The target is UDP-N-acetylbacillosamine N-acetyltransferase from Bacillota.

Target sequence: MKLLILGAGGHGRCCLDIALDMGCFEDIAFLDDGHIQAVSNYPVLGKLDELENFVSLYPNVFIAIGNNTLRNKLFHSAKQRGFHICSLISPRSFISSSASLGEGCVIFPNLVIESGAKIGNNCIIAANSTINHDACIEDDVLIYSNTVIRPNTVIGHQTRIGSSCVISFGSIIEACSDIPDGSIINSQEEVK

Starting minibinder sequence: MKKRKYTKEEKILSNELQIEAVEEKNKLLEEAKSEEEKDAIRAAFIKKLQANEEFFANRKAAVR

Modelled complex:
Amino acid sequence: MKLLILGAGGHGRCCLDIALDMGCFEDIAFLDDGHIQAVSNYPVLGKLDELENFVSLYPNVFIAIGNNTLRNKLFHSAKQRGFHICSLISPRSFISSSASLGEGCVIFPNLVIESGAKIGNNCIIAANSTINHDACIEDDVLIYSNTVIRPNTVIGHQTRIGSSCVISFGSIIEACSDIPDGSIINSQEEVK
Amino acid sequence: MKKRKYTKEEKILSNELQIEAVEEKNKLLEEAKSEEEKDAIRAAFIKKLQANEEFFANRKAAVR
């Protein structure tokens, strides 16, 4: 497969490492709005607004953008233009066979996703995090490193959860929340 | 026809040719005076990338 990664910053470099470790991409290139011309000898072919010109040459894309709103916008734009949006899954993660994962996600190394967990589209789940059994992660969620999402939790769409957080059993986190690093969160709405 | 796997050396050269094509595109875009001219430059760039890819595909097909 050929892969076009949208974004060549620090997150884009991490996504490249995961894509290379997966071993299924024969050609990798980038789009980025900055001045970087290559990432580890993989070319930056143009700016993000040139995306529609690449659908025939790079039908498979991944959106390596940390901002949830911009990542959501690019996800829907790419889908409307006929791109297939890949998920990047580190071979060094564990994902239960009974868990589900949407399109356009990146699953970092040492991540554990337990039985019955449901991960939506376009999520970023960073290294050393644990998604406990039956947790529900909605679309466009960003979870930073070393965070534990306890069982039966619901994380609302476009939420950002910092590093080293614990989201307590059965919590319901409102959409578009911004949970700072090191938080231990008990939702005001407890498990039903 | 299924494409054959690139060698490491072919992949390095392919990436270098794509970087060179991008540099040429960017120079032309800086000089362009209309959106029509920019669209033509971007279209020609895509064709250049396709031609670079076909060059390597043809070399691999000739090697037995």

All structures and binding effects described here are computed predictions, not measurements.

## Design 1: I12V/I46A

Binder I12, in the first helix, only grazes target N41, while I46, in the second helix, packs against target N53 and F54. The model suggests that shortening both leaves affinity far lower than before.

No reliable bound pose emerges. I46A is the likelier cause, since it removes more hydrophobic surface from a closer contact, but the pair cannot be separated. The starting sequence remains the working design.

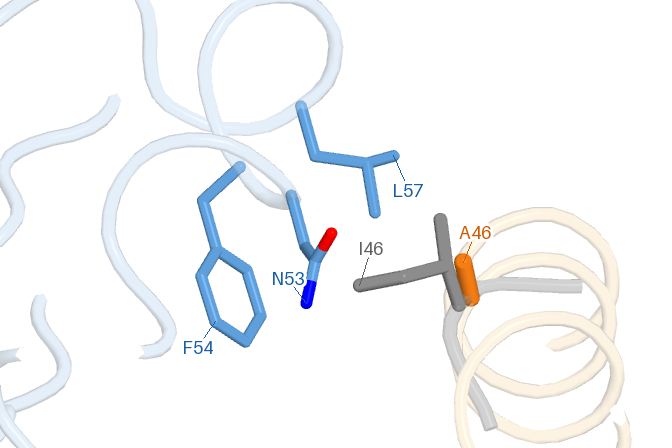
I46A beside target N53, F54 and L57, with the old side chain in gray, the new one in orange and target residues in blue. Here and below, any dashes link polar atoms that lie close in one sampled model; only those that persist from model to model count as bonds in the text.

## Design 2: E23D/E53S

Binder E23 brushes target Q37, and E53 forms a salt bridge with target K2. Mutating them probably makes no real difference to predicted affinity.

D23 stays marginal, S53 hydrogen-bonds to target K2, and binder K5 picks up target E26. A neutral polar group seems an adequate substitute for the charge at position 53. Neither mutation is kept.

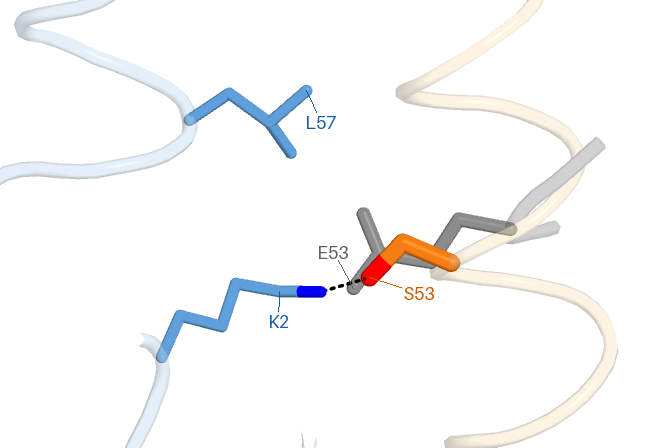
E53S with target K2 and L57.

## Design 3: I19F/K25L

In the binder's first helix, I19 rests on target P43. K25 hydrogen-bonds to the backbone of target L45 and pairs with target E50. I19F/K25L is a large predicted loss for binding.

The model cannot place the binder with confidence. Leucine can make neither of the lysine's polar interactions, and phenylalanine may crowd the target loop around P43. The working design is unchanged.

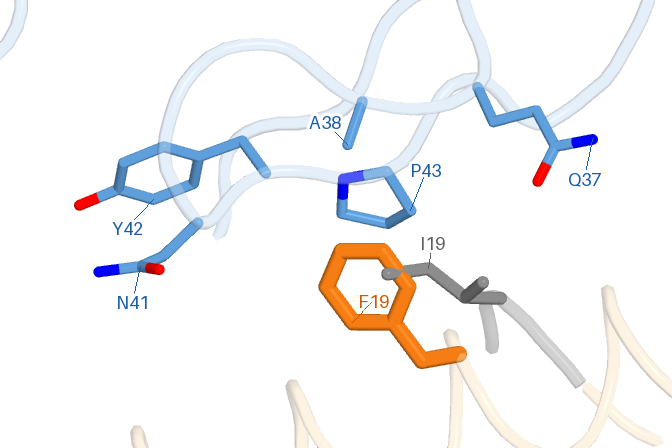
I19F near target Q37, A38, N41, Y42 and P43.

## Design 4: F45Y/L49Q

Binder F45 packs against target L45 and F54, and L49, one helical turn along, against target L45 and L57. The model puts the affinity of F45Y/L49Q far below that of the working design.

Y45 still meets target F54 and hydrogen-bonds to the backbone of target L45, but Q49 hardly reaches either leucine. Polar groups on a hydrophobic patch must shed water, and the new bond probably cannot repay that cost and the lost packing. Both mutations are discarded.

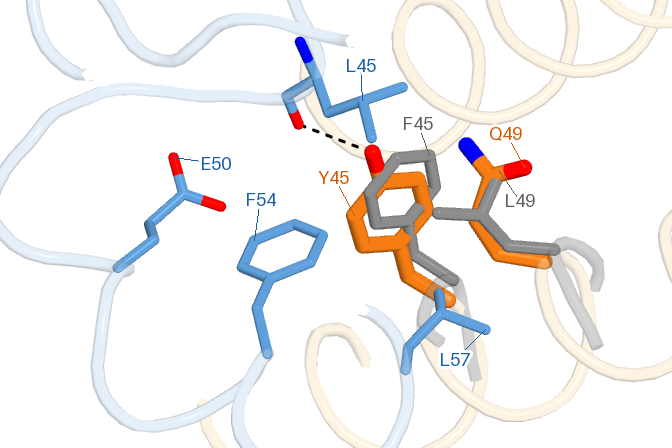
F45Y/L49Q facing target L45, E50, F54 and L57.

## Design 5: S14N/I46L

Binder S14 has no lasting contact with the target, while I46 lies against target N53 and F54. This pair is probably a gain in predicted affinity.

N14 reaches target D27 with a hydrogen bond, and L46 keeps the isoleucine's partners. Binder K5 and Y6 also settle onto target E26, although N15 slips off target P43 and L49 off target L45. The longer polar side chain and leucine's preference for helices may each help. Design 5 becomes the working design.

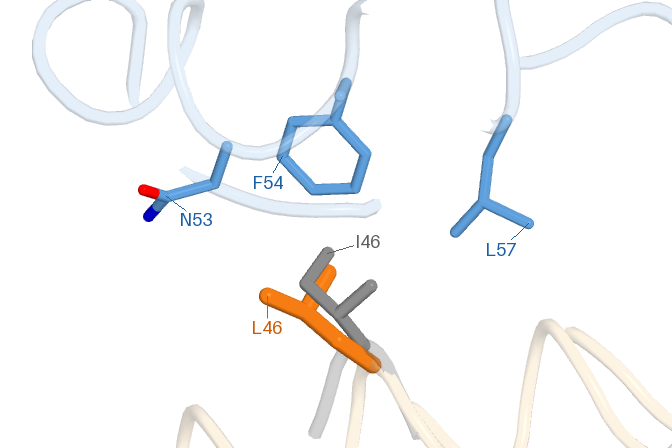
I46L against target N53, F54 and L57.

## Design 6: I19V/L49F

Binder I19 now contacts target N41 and P43, and L49 contacts target L57. I19V/L49F is predicted to be a severe loss for binding.

There is no dependable pose to inspect. Valine trims a side chain only slightly, so an aromatic ring too bulky for position 49 is the more plausible explanation. Design 5 stands.

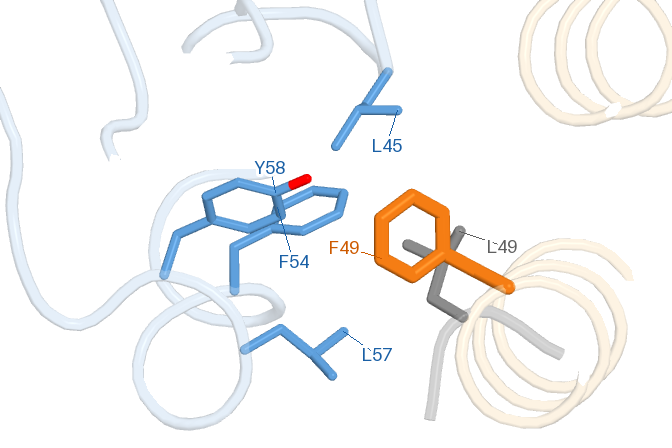
L49F among target L45, F54, L57 and Y58.

## Design 7: K25L/L49V

Binder K25 donates a hydrogen bond to the backbone of target L45, and L49 leans on target L57. The model suggests that K25L/L49V leaves affinity much lower than before.

Again the binding mode is unresolved. Position 25 loses its donor, while valine is shorter than leucine and less comfortable in a helix, so either mutation could be responsible. Neither is retained.

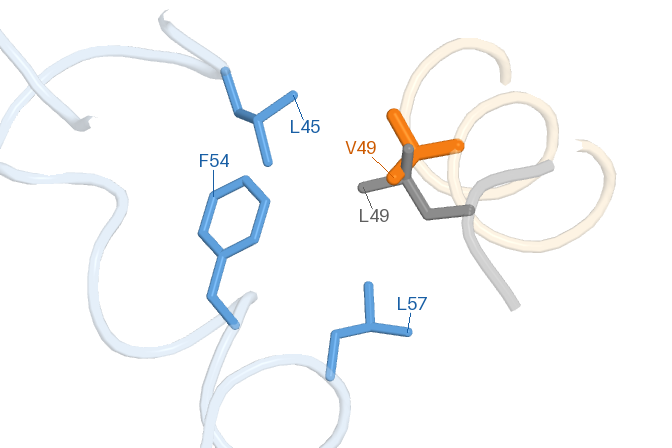
L49V near target L45, F54 and L57.

## Design 8: I19K/Q50N

Binder I19 covers target N41 and P43, and Q50 packs against target L57. The likely result of I19K/Q50N is a steep drop in predicted affinity.

K19 still touches target P43 but not N41, and N50 still touches L57. Nearby, binder N15 loses target Y42 and Q18 loses target P43. A long, charged side chain may disturb the first helix's seating, though these modest changes do not fully explain the drop. The working design stays as it is.

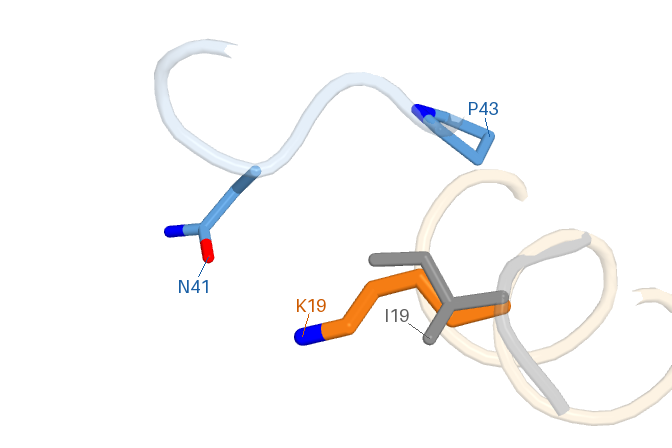
I19K beside target N41 and P43.

## Design 9: V22A/L49M

Binder V22 sits on target L45, and L49 on target L57. V22A/L49M is a predicted loss for binding.

A22 keeps its contact, M49 spans target L45 and L57, and the first helix gains contacts with target Q37, A38 and P43. However, binder Y6 leaves target E26 and N14 loses its bond to target D27. The altered packing may tilt the binder away from these acidic residues. Design 5 is retained.

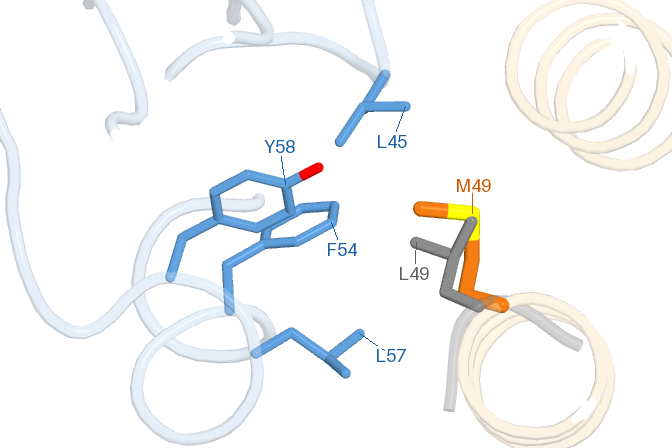
L49M with target L45, F54, L57 and Y58.

## Design 10: I19L/K25E

Binder I19 packs on target N41 and P43, while K25 bonds to the backbone of target L45. The modelled affinity of I19L/K25E is far lower than that of the working design.

The binder shifts position. L19 keeps the same partners, but E25 makes only glancing contact with target L45. The charge reversal is the likelier cause, because glutamate cannot donate a hydrogen bond to a carbonyl and may be repelled by target E50. The pair is dropped.

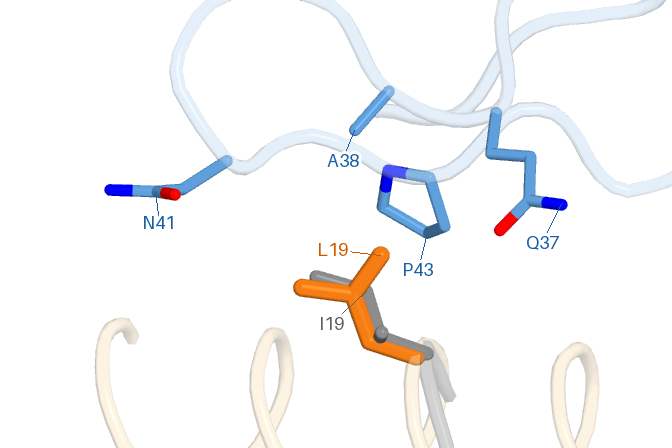
I19L near target Q37, A38, N41 and P43.

## Design 11: Y6F/Q18K

Y6, in the binder's N-terminal loop, packs against target E26 and bonds to it through its own backbone. Binder Q18 touches target P43 and hydrogen-bonds to target Y58. Y6F/Q18K probably brings a gain in predicted affinity.

K18 keeps the glutamine's contacts and adds a salt bridge to target D27, while F6 has no steady partner. Binder N15 trades target Y42 for P43, L49 regains target L45, and N14 loses its bond to target D27. The new charge pair is the most plausible source of the gain. Design 11 becomes the working design.

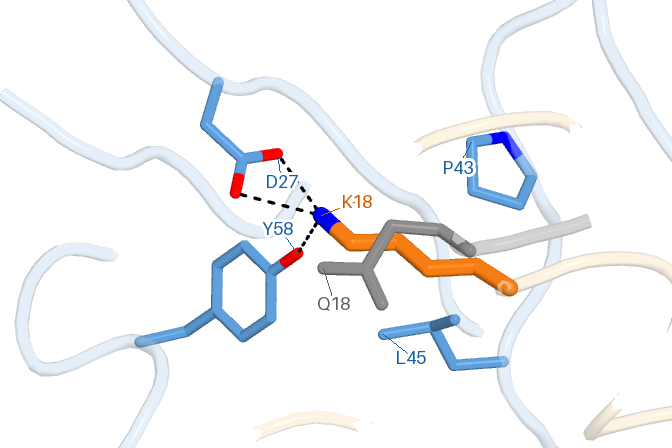
Q18K with target D27, P43, L45 and Y58.

## Design 12: N15G/K25R

Binder N15 hydrogen-bonds to the backbone of target N41 and packs on P43. K25 engages the backbone of target L45 and, in this design, target E50. N15G/K25R is a major loss for predicted binding.

G15 scarcely contacts target N41. R25 preserves the backbone bond but not the salt bridge, and binder L46 loses target N53. Glycine both removes a polar anchor and tends to destabilize helices, so arginine need not be at fault. Neither mutation is carried forward.

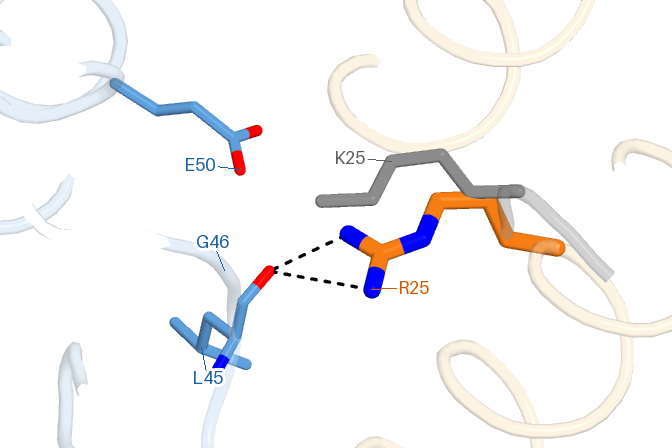
K25R beside target L45, G46 and E50.

## Design 13: K5G/L46S

Binder K5 lies along target E26, and L46 against target N53 and F54. The model suggests that K5G/L46S leaves affinity lower than before.

G5 and S46 keep only faint contact with target E26 and N53, respectively. Binder F6 gains a backbone bond to target E26, but K11 loses its salt bridge there and L49 leaves target L45. Together with design 1, this suggests that position 46 needs a sizeable hydrophobic side chain. Design 11 stands.

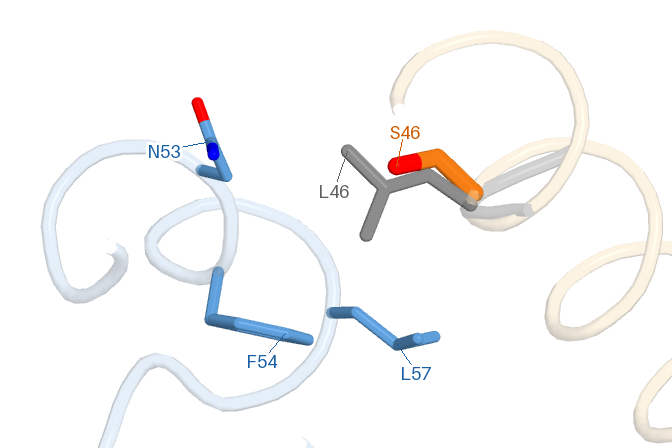
L46S facing target N53, F54 and L57.

## Design 14: F6Y/E53Q

Binder F6 has no persistent target contact. E53 pairs with target K2 but also lies near the like charge of target D27. F6Y/E53Q is probably a gain in predicted affinity.

Y6 recovers its hold on target E26. Q53 packs against target K2 and L57, hydrogen-bonding to the former and to the backbone of the latter. Binder N14 regains target D27, N15 regains target Y42, and K18 exchanges its bond to target Y58 for one to the backbone of I28. Binder K25 loses its salt bridge.

Relief of repulsion may contribute, but neutral serine brought no gain in design 2, so glutamine's reach or the restored tyrosine probably matters too. Design 14 becomes the working design.

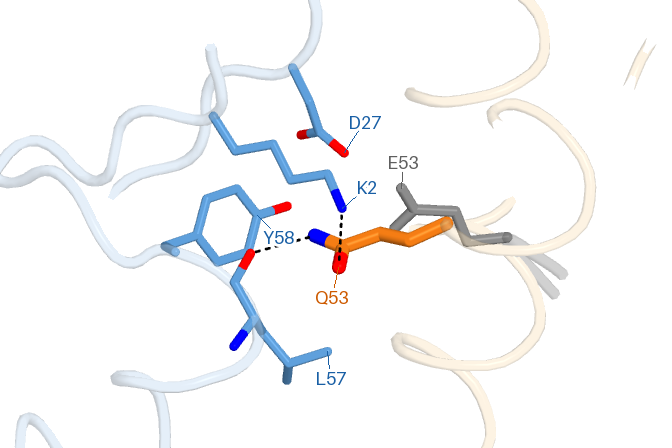
E53Q with target K2, D27, L57 and Y58.

## Design 15: K11R/N15D

Binder K11 packs against target E26 and forms a salt bridge with it. N15 touches target N41 and Y42 and bonds to the backbone of N41. K11R/N15D is a predicted loss for binding.

R11 keeps the packing without the salt bridge, D15 barely meets its neighbours, and binder Q53 loses its bond to target K2. Aspartate, like glycine earlier, has no side-chain donor, which suggests that the asparagine amide matters. Both mutations are set aside.

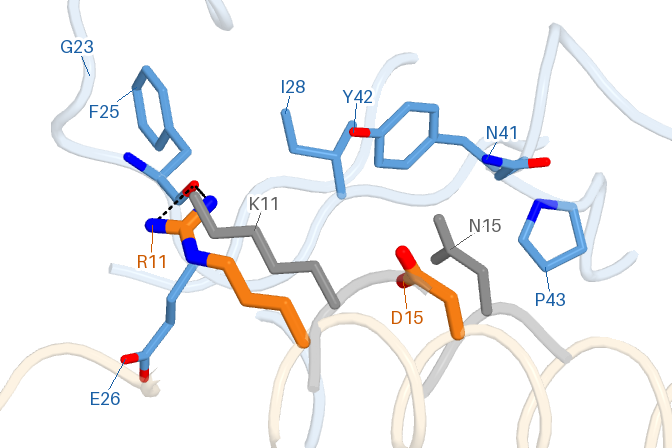
K11R/N15D near target E26, I28, N41, Y42 and P43.

## Design 16: I19T/Q50L

Binder I19 rests on target P43, and Q50 on target L57. The model suggests that I19T/Q50L leaves affinity about where it was.

T19 only skims target P43, while L50 maintains the contact with L57. Either both positions tolerate these residues or a small loss and gain cancel. The earlier losses involving position 19 therefore do not show that isoleucine is essential. Design 14 is kept.

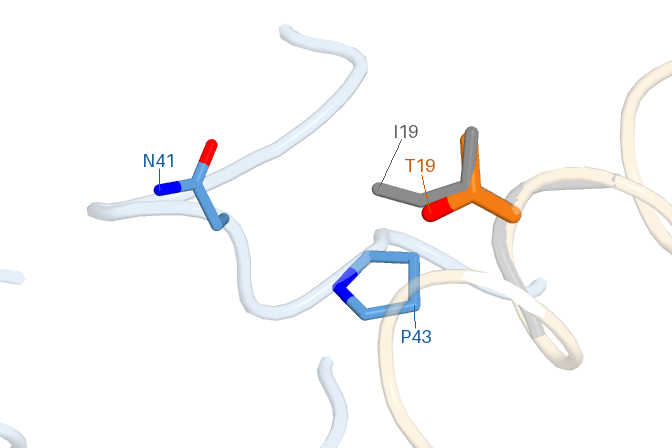
I19T beside target N41 and P43.

## Design 17: K25L/F45L

Binder K25 bonds to the backbone of target L45, and F45 packs against target L45 and F54. Replacing both with leucine probably causes a large loss in predicted affinity.

As with every design containing K25L, no credible pose is found. Removing the hydrogen bond and the aromatic ring together probably undermines both helices' hold around target L45. The pair is not adopted.

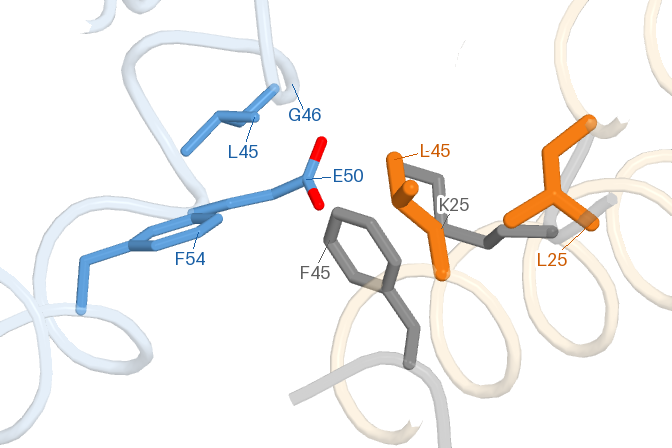
K25L/F45L around target L45, G46, E50 and F54.

## What the target favors

Design 14 is the best overall, with a confidently modelled interface and predicted binding far stronger than at the start. It carries S14N/Q18K/I46L/E53Q, with position 6 back to its original tyrosine.

Final sequence: MKKRKYTKEEKILNNELKIEAVEEKNKLLEEAKSEEEKDAIRAAFLKKLQANQEFFANRKAAVR

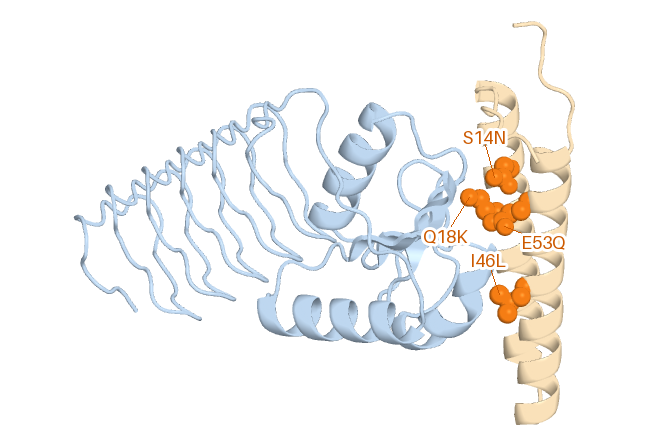
The final complex, with the target in pale blue, the binder in pale orange and side chains that differ from the start as orange spheres.

Because mutations came in pairs, preferences at single positions are inferences. On the hydrophobic patch of target L45, F54 and L57, the predictions favor binder V22, F45, L46 and L49. Small or polar replacements here accompany predicted losses, and even other hydrophobic residues at position 49 appear only in poorer designs.

Near acidic target E26 and D27, the predictions favor lysines at binder positions 5, 11 and 18, supported by Y6 and N14. Binder Q53 suits the spot between target K2 and L57, bonding to both without bringing a negative charge near D27. Positions 19 and 50 appear to allow some variation.

Finally, the predictions favor keeping binder N15 and K25, which hydrogen-bond to the backbone of target N41 and L45. They argue against glycine or aspartate at position 15 and against leucine or glutamate at position 25, since none of these side chains can supply the donor that the target's exposed backbone appears to need.